# A nanobody against ribosomal protein bS20, one mutant at a time

The target is the small ribosomal subunit protein bS20 from Candidatus Marinimicrobia.

Target sequence: MPVKKTIAKRIRQAEKSEQYNRHYKSMLKTSIKKVLAAQDKTTAEPLLRAATAVIDKVVTKGVIHRNKGANQKERIQRYFSKLS

Starting nanobody, the first reference: DVQLVESGGGLVQPGGSLRLSCAASGRTFSIQAVGWFRQAPGKAREFVVAIEDGGSTVDAVSLEGRFTISRDNAKNTVYLQINSLRPEDTAVYYCASAILFLYDKSRIEDDFDYWGQGTLVTVSS

The predicted pose of the binder on its target:
């Protein structure tokens, strides 16, 4: 078994996994930030729906644990409920 | 947006202790975590410790427990207690806040959105 080829494959796979996770984490952060920046329910409602979908996606992809996903949903829903 | 102001830096003797403060203002409701970083002269900025809004803490393993983070929610202030100070602890210490804290060890700095201007800690040699 060529040790050099196996090591290169592990490095390449680690780089792809890191980039994959960073992509989804960036999407999640952007979605959360948009909800928290909205100042009324009319603006925030579609952002809340979009952020909820992104949270569900990143949990399904295994990027974050389902408990962290649930906590973020509760966080953005609590913020939304306080808007006028 | 969030504004962060560090204070408490100064000149200390080896073996001494120092407490840094990070006062937060602005949209503090959006803060999920506050962290401390440091940058020694000529070196990359490195993670020290963070505290999440639930009270859980995460620290850099290499710091041997000499750094303790705490929070006073009534004052929107986070503290960094530094004990058993060594010359290699000389650095500018930065407070930073995160809207979303996922704690990815390889890229923990990416979690932090707002940064203070830093406070200098000098440990005499």
């Amino acid at each position: 078994m060529p040790v050099k080829k196996t090591i290169a494959k592990r490095i390449r796979q680690a780089e792809k996994s890191e980039q994959y996770n960073r992509h989804y984490k960036s999407m999640l952060k952007t979605s959360i930030k948009k909800v928290l920046a909205a100042q009324d329910k009319t603006t925030a409602e579609p952002l809340l729906r979009a952020a909820t979908a992104v949270i569900d996606k990143v949990v399904t992809k295994g990027v974050i644990h389902r408990n962290k996903g649930a906590n973020q949903k509760e966080r953005i829903q609590r913020y939304f409920s306080k808007l006028s | 947006d969030v504004q962060l102001v560090e204070s408490g830096g100064g000149l200390v003797q080896p073996g001494g202790s120092l407490r840094l403060s990070c006062a937060a203002s602005g949209r503090t409701f959006s803060i999920q975590a506050v962290g401390w970083f440091r940058q020694a002269p000529g070196k990359a900025r490195e993670f020290v410790v963070a505290i999440e809004d639930g009270g859980s803490t995460v620290d850099a393993v290499s710091l041997e427990g000499r750094f303790t983070i705490s929070r006073d929610n009534a004052k929107n202030t986070v503290y960094l207690q530094i004990n058993s100070l060594r010359p290699e602890d000389t650095a500018v210490y930065y407070c930073a806040s995160a809207i979303l804290f996922l704690y990815d060890k390889s890229r923990i700095e990416d979690d932090f959105d707002y940064w203070g201007q830093g406070t200098l800690v000098t440990v005499s040699s």

Every structure and every binding change below is computed, the changes by a model that scores predicted interfaces, and nothing here has been measured. Residues are numbered sequentially along each chain as shown.

## 1. I99V

I99 sits in CDR3 of the binder. In the starting design its side chain rests against the target's K33, while its backbone hydrogen-bonds to the target's R75. The mutation trims this side chain slightly, to valine.

I99V appears to have no effect on predicted binding to the target, so the reference stays as it is. V99 keeps both contacts, and the neighboring L100 now also reaches the target's I32. Valine is only a little smaller than isoleucine and just as greasy, which probably explains why so little changes.

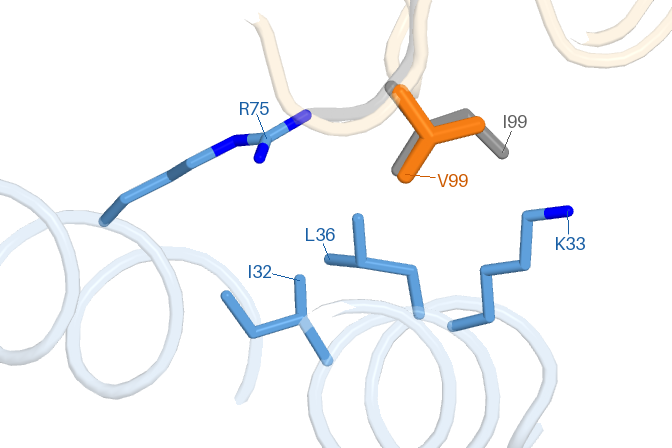
Close-up of I99V, with the old side chain in gray, the new one in orange, and the target's I32, K33, L36 and R75 in blue. Here and below, any dashes link polar atoms that lie close in one sampled model; a bond that most other predictions lack is treated as absent in the text.

## 2. Q32T and D110W

This mutant carries two mutations. Q32, in CDR1, hydrogen-bonds to the target's Q72 and lies against its R75. D110, in CDR3, reaches the target through its backbone, which hydrogen-bonds to K29. Q32 becomes threonine and D110 becomes tryptophan.

In this model, the pair appears to leave the binder worse at binding the target, and the reference is kept. T32 still lies against R75 but no longer bonds to Q72. W110 keeps the backbone bond to K29 and adds contact with the target's R22. Elsewhere, L100 reaches I32 and the backbone of F101 bonds to K68. One possible cost is the lost negative charge at 110, facing a target surface rich in lysine and arginine, but the two mutations can't be separated here.

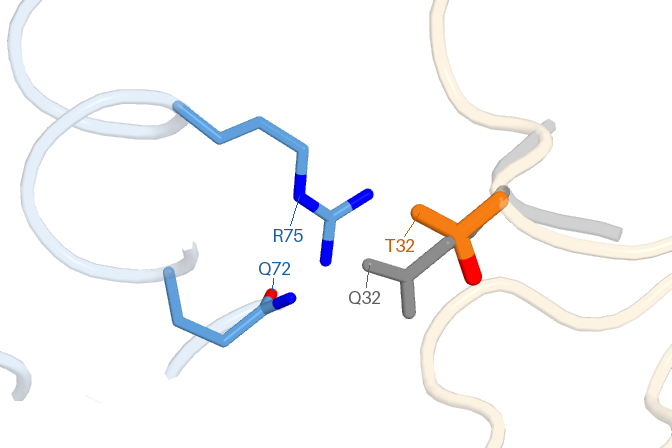
Close-up of Q32T beside the target's Q72 and R75.

## 3. F29Y and L100F

F29, in CDR1, stacks against the target's Y79. L100, in CDR3, nestles among the target's L28, K29 and Q72. This mutant turns F29 into tyrosine, adding a hydroxyl group, and L100 into phenylalanine, swapping a branched side chain for a flat ring.

The double mutation, compared with the reference, is predicted to reduce affinity for the target, and neither change is carried forward. Yet Y29 still meets Y79, and F100 keeps all of L100's contacts while adding I32. The contacts therefore don't explain the loss, nor do they show which mutation is responsible.

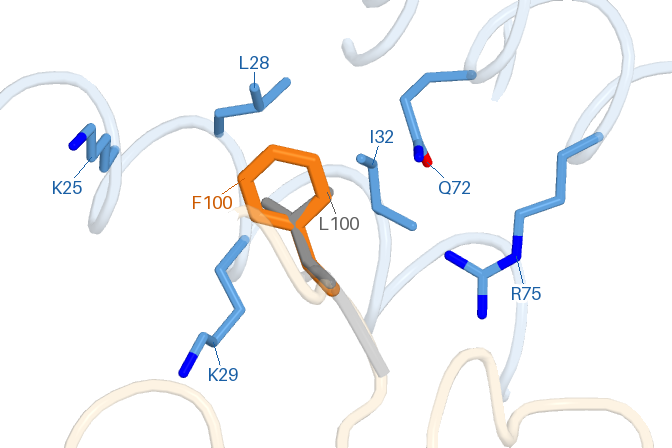
Close-up of L100F among the target's K25, L28, K29, I32, Q72 and R75.

## 4. D111E

D111 is another CDR3 residue whose listed contact runs through the backbone, a hydrogen bond to the target's K29. Glutamate keeps the negative charge and lengthens the side chain by one carbon.

With D111E in place, the binder is predicted to outperform the reference, and it becomes the new reference. The listed contact is unchanged: the backbone of E111 still bonds to K29. The contacts alone don't account for the gain. At most, the longer acidic side chain may place its charge more favorably near this basic surface.

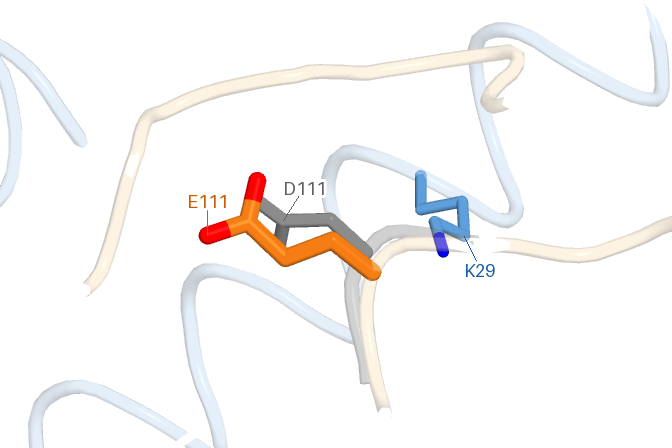
Close-up of D111E beside the target's K29.

## 5. I99F

Back at I99, the reference still has the side chain against K33 and the backbone bonded to R75. This time the residue grows, from isoleucine to phenylalanine.

With I99F in place, predicted binding falls, and the reference stays. F99 holds on to the backbone bond with R75 and touches more of the target than before: K29, I32, K33 and L36. More contact does not mean a better score here. Since the smaller valine was tolerated at this position, the likely problem is the bulk of the ring.

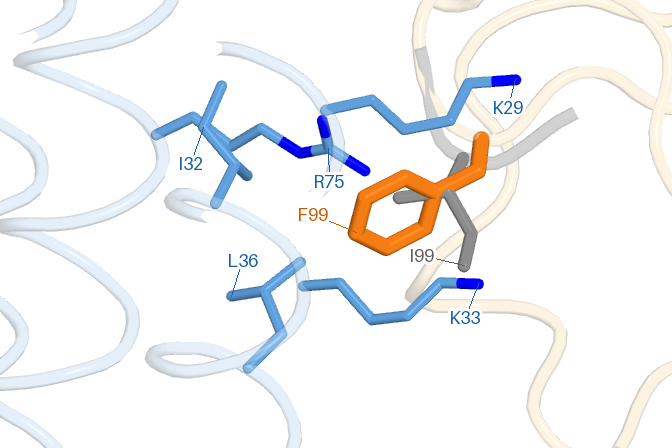
Close-up of I99F among the target's K29, I32, K33, L36 and R75.

## 6. R107N

R107, in CDR3, lies against the target's R22. That puts two positive charges close together. Asparagine is shorter and neutral, though still polar.

R107N appears to have no effect on predicted binding to the target, so R107 remains in the reference. N107 hydrogen-bonds to R22, and the binder's D110 now forms a salt bridge with the same arginine. Relief from the like charges may be offset by the loss of the longer side chain's packing.

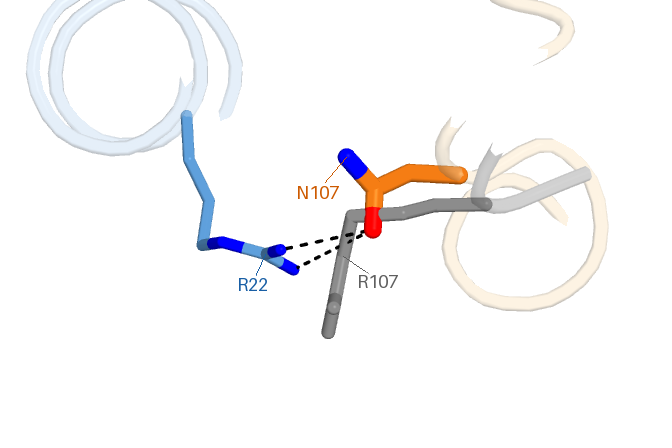
Close-up of R107N beside the target's R22.

## 7. F29V and R107E

Two positions return together. In the current reference, F29 leans on both L36 and Y79 of the target, and R107 again sits against R22. F29 becomes valine, losing its ring, and R107 becomes glutamate, reversing its charge.

In this model, the pair appears to leave the binder far worse at binding the target, and the reference is unchanged. E107 does gain a salt bridge with R22. V29, however, has no steady contact with the target, and the binder's R27 loses its hydrogen bond to the backbone of L36. Valine is probably too small to replace the aromatic contact with Y79, though this mutant doesn't prove that F29V alone causes the drop.

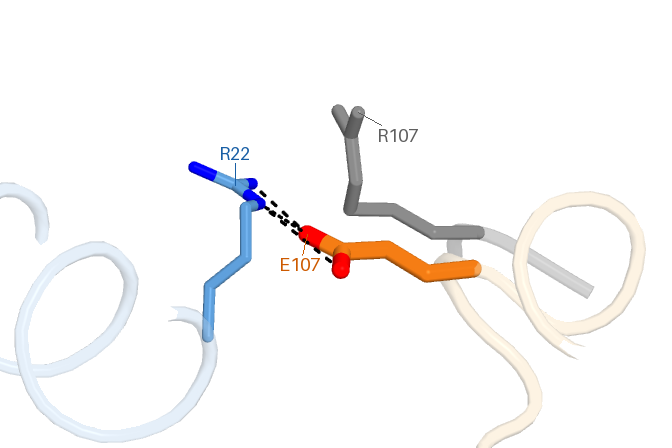
Close-up of R107E beside the target's R22.

## 8. D104Y

D104, in CDR3, forms a salt bridge with the target's K25. Tyrosine replaces its compact negative charge with a large, neutral aromatic ring.

D104Y, compared with the reference, is predicted to reduce affinity for the target, so D104 stays. Y104 still covers K25 and adds a hydrogen bond to the backbone of V63. These new contacts apparently don't make up for the lost attraction between opposite charges.

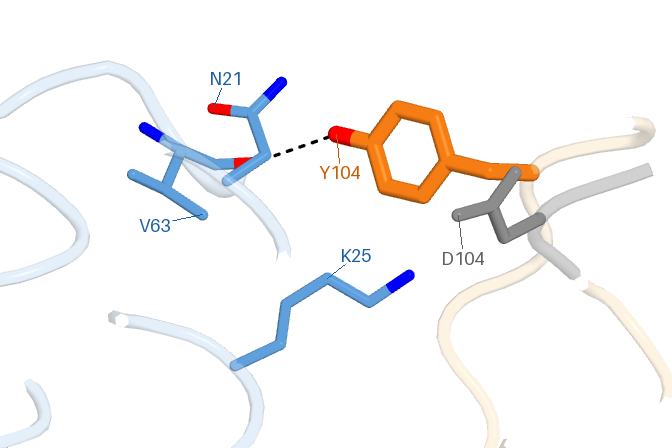
Close-up of D104Y near the target's N21, K25 and V63.

## 9. D113N

D113, near the end of CDR3, makes salt bridges with two of the target's lysines, K29 and K33, and also lies against K29. Asparagine has nearly the same size and shape but no charge.

With D113N in place, the binder is predicted to underperform the reference by a wide margin, and D113 is retained. N113 only grazes K29, and both salt bridges are gone. Because the two side chains are so alike in size, the negative charge itself is the likeliest thing missed.

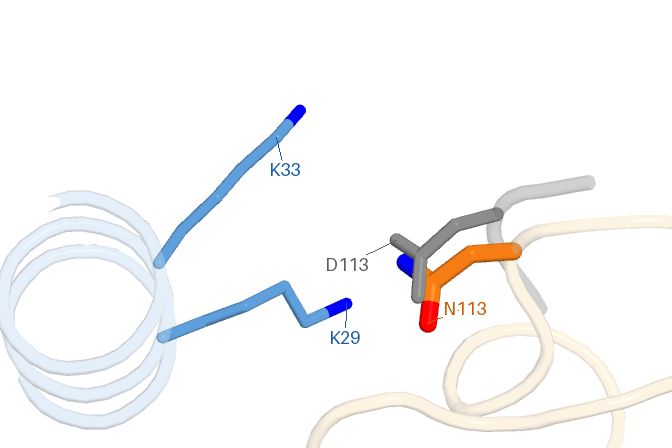
Close-up of D113N beside the target's K29 and K33.

## 10. Q32P

In the reference, Q32 in CDR1 hydrogen-bonds to the target's Q72. Proline removes the polar side chain and also stiffens the backbone.

With Q32P in place, predicted binding falls, and the reference keeps its glutamine. P32 makes only slight contact with R75, and the neighboring S30 loses its backbone hydrogen bond to that arginine. There are gains in CDR2, where E52 pairs with the target's K68 and D53 both touches and pairs with R75. They don't rescue the mutant. Proline's rigidity may hold the loop in a less favorable shape.

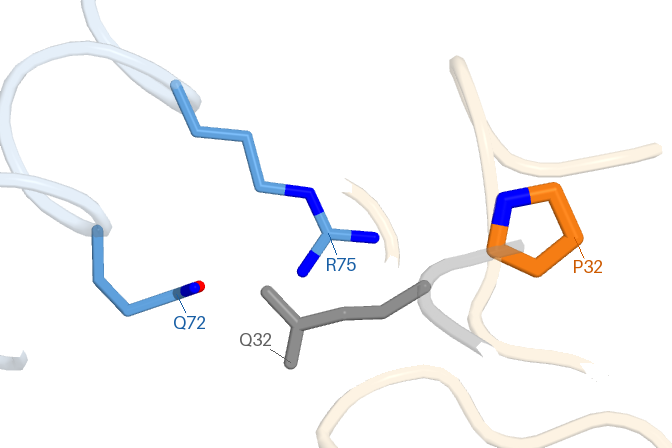
Close-up of Q32P beside the target's Q72 and R75.

## 11. R107S

R107 still lies against the target's R22, like charge near like charge. Serine is smaller than the asparagine tried earlier, and also neutral.

R107S appears to have no effect on predicted binding to the target, and the reference is again unchanged. S107 makes no lasting contact with the target, while D110 picks up a salt bridge with R22, as it did with N107. Arginine's packing here probably adds little overall, given the nearby positive charge.

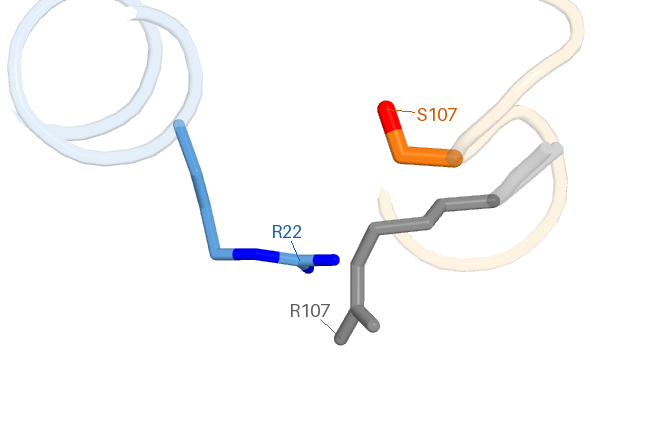
Close-up of R107S beside the target's R22.

## 12. R27W

R27, in CDR1, hydrogen-bonds to the backbone of the target's L36 and to Y79. Tryptophan is bulky and aromatic, with no positive charge and far less capacity for hydrogen bonding.

In this model, R27W appears to leave the binder far worse at binding the target, so R27 remains. W27 has no steady contact with the target, and the only gain is S30 settling against L36. The likely reason is that tryptophan can't replace arginine's polar contacts.

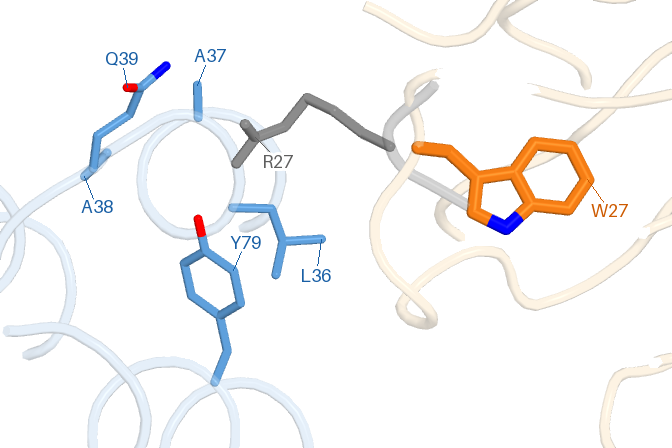
Close-up of R27W near the target's L36, A37, A38, Q39 and Y79.

## 13. D110N and E111L

This mutant alters two neighboring CDR3 residues. In the reference, D110 makes slight contact with the target's K29, and the backbone of E111 hydrogen-bonds to the same lysine. D110 becomes asparagine and E111 becomes leucine, which removes two negative charges.

The pair, compared with the reference, is predicted to reduce affinity for the target, and neither mutation is kept. Locally the contacts look the same: N110 still grazes K29, and the backbone of L111 still bonds to it. Farther off, Q32 loses its bond to Q72 and D104 its salt bridge with K25. Less negative charge facing a basic surface is a plausible cause, but the two mutations share the blame.

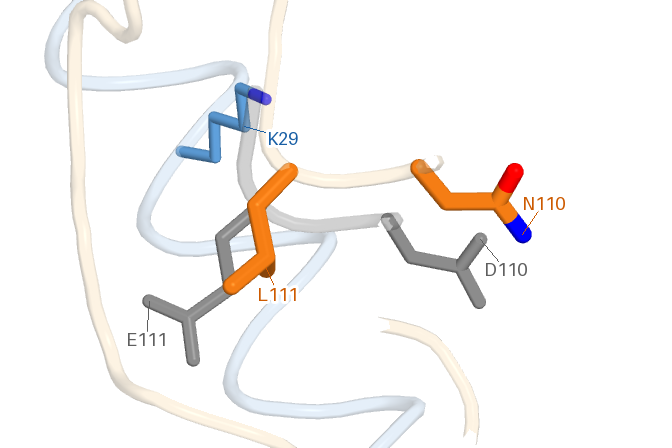
Close-up of D110N and E111L beside the target's K29.

## 14. Q32Y

Q32 still hydrogen-bonds to the target's Q72 in the reference. Tyrosine gives up that bond for a large aromatic side chain.

With Q32Y in place, the binder is predicted to outperform the reference, and Y32 is carried forward. Y32 itself touches L36 and R75 only lightly. The larger changes are around it: I31 now meets Y79 and bonds through its backbone to R75, and D53 lies against R75. In exchange, F29 lets go of Y79 and S30 loses its backbone bond to R75. The gain may come mostly from this rearrangement of the loop, rather than from tyrosine's own contacts.

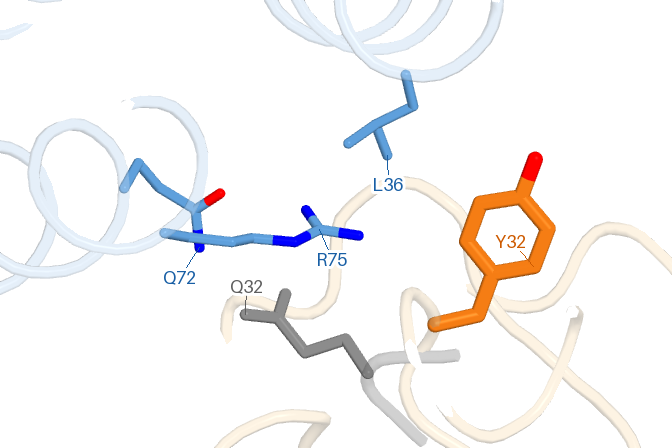
Close-up of Q32Y among the target's L36, Q72 and R75.

## 15. G54S

G54, in CDR2, lies close to the target's R78 but makes only glancing contact. Serine adds a small polar side chain.

With G54S in place, predicted binding stays level, and the reference keeps its glycine. S54 touches R78 as lightly as G54 did. The added group is probably too small to matter.

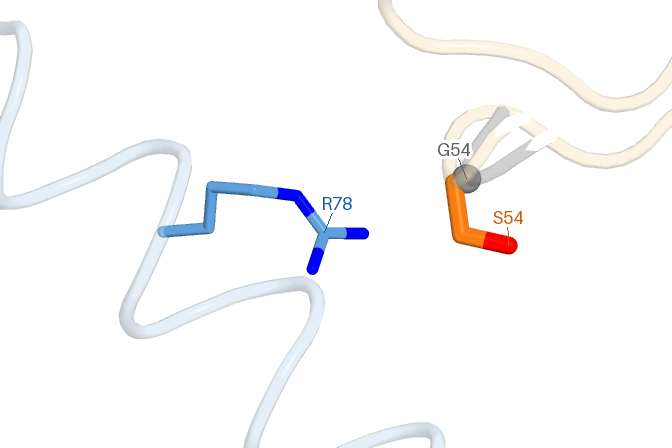
Close-up of G54S beside the target's R78.

## 16. D53W and G54D

Two adjacent CDR2 residues change. D53 lies against the target's R75 and forms salt bridges with R75 and R78, while G54 just reaches R78. D53 becomes tryptophan, and G54 becomes aspartate, so the negative charge effectively moves one place along.

The pair appears to improve predicted binding to the target, and both mutations enter the new reference. W53 spreads over N71, E74, R75 and R78 and hydrogen-bonds to N71, as does D54. In CDR1, T28 now meets Y79, and I31 meets L36 and R75. The one listed loss is the backbone bond from L102 to K68. Tryptophan's broad surface probably helps, but this mutant doesn't show how much each mutation contributes.

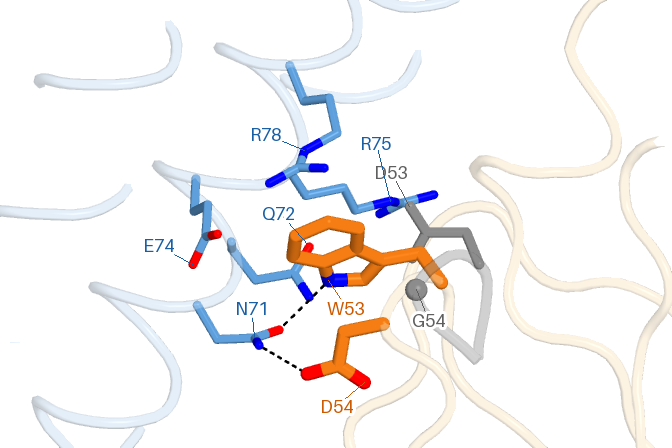
Close-up of D53W and G54D among the target's N71, Q72, E74, R75 and R78.

## 17. W53D

This mutation takes W53 back to aspartate while leaving D54 in place. In the reference, W53 covers N71, E74, R75 and R78 of the target and hydrogen-bonds to N71.

In this model, W53D appears to leave the binder far worse at binding the target, so W53 stays. The predicted binding pose also changes, and D53 now forms salt bridges with R22 and K25, a different part of the target. With D54 present, losing tryptophan's large contact surface is the likely reason the original arrangement is no longer favored.

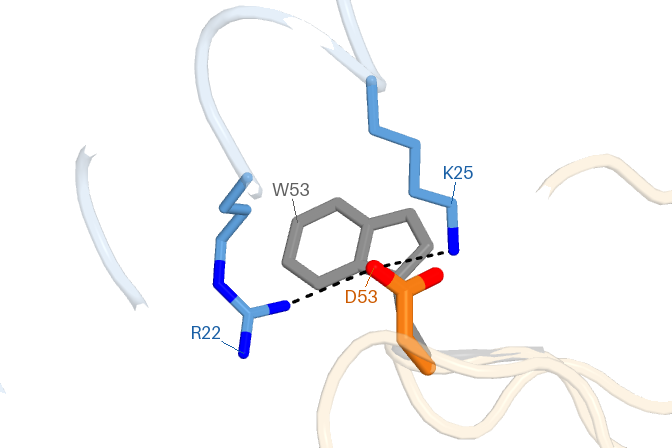
Close-up of W53D near the target's R22 and K25, with the old binder laid onto the new pose.

## 18. I31V and W53N

I31, in CDR1, touches the target's L36 and R75 and bonds to R75 through its backbone. W53 has the broad contacts just described. Here I31 shrinks to valine, and W53 becomes asparagine, which is small and polar.

The pair, compared with the reference, is predicted to reduce affinity for the target sharply, and neither mutation is kept. V31 keeps L36 and the backbone bond but no longer lies against R75. N53 touches only R75. Asparagine can't supply tryptophan's aromatic surface, which probably accounts for much of the loss, though I31V may add to it.

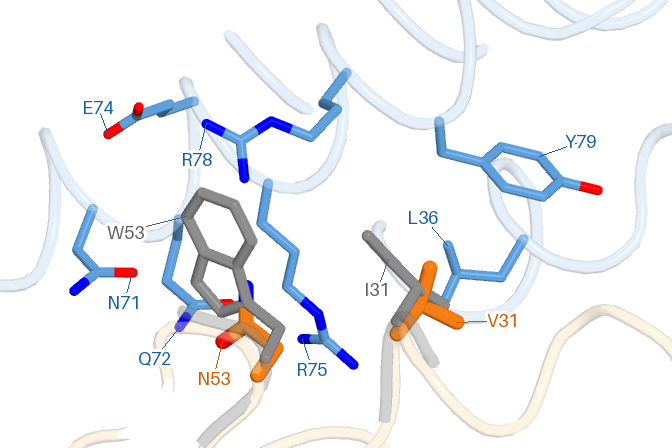
Close-up of I31V and W53N among the target's L36, N71, Q72, E74, R75, R78 and Y79.

## The final design

The best design overall is the mutant from trial 16. It differs from the starting nanobody by Q32Y, D53W, G54D and D111E, and is predicted to bind far better than the start.

Final sequence: DVQLVESGGGLVQPGGSLRLSCAASGRTFSIYAVGWFRQAPGKAREFVVAIEWDGSTVDAVSLEGRFTISRDNAKNTVYLQINSLRPEDTAVYYCASAILFLYDKSRIEDEFDYWGQGTLVTVSS

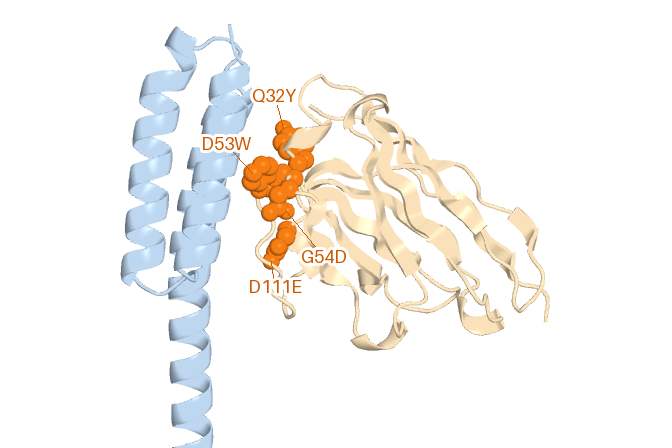
The whole final complex, with the target in pale blue, the binder in pale orange, and the side chains that differ from the start as orange spheres.

## What this target wants from a binder

The target offers a helical surface crowded with lysines and arginines, with a few greasy and aromatic patches between them. The predictions favor a binder that answers the positive charges with well-placed acids and covers the rest with side chains of the right size.

In CDR3, the clearest need is a negative charge at 113, facing K29 and K33, where even the closely matched asparagine costs a great deal. Aspartate at 104, facing K25, is also favored over tyrosine. Glutamate at 111 is better than aspartate. Keeping acids at 110 and 111 looks sensible, although the losses there came in mutants with two changes. Position 99 suits a medium-sized aliphatic side chain: isoleucine and valine score alike, while phenylalanine scores worse. Leucine at 100 is the safe choice, but its only replacement was tested alongside F29Y. Position 107 is forgiving, since arginine, asparagine and serine perform about equally.

In CDR1, arginine at 27 is strongly favored over tryptophan. Tyrosine at 32 beats glutamine, and proline does worse than glutamine. An aromatic residue at 29 may matter, but both tests of that position included a second mutation.

In CDR2, tryptophan at 53 is strongly favored over aspartate once D54 is present, and the loss with asparagine points the same way. Aspartate at 54 arrived together with that tryptophan, so its own share is unknown.

What to avoid follows from this: neutralizing the acids that face lysines, adding bulk at 99, placing proline at 32, or giving up the broad aromatic surface at 53. Nor should contacts simply be counted, because several mutants gained them and were still predicted to bind less well.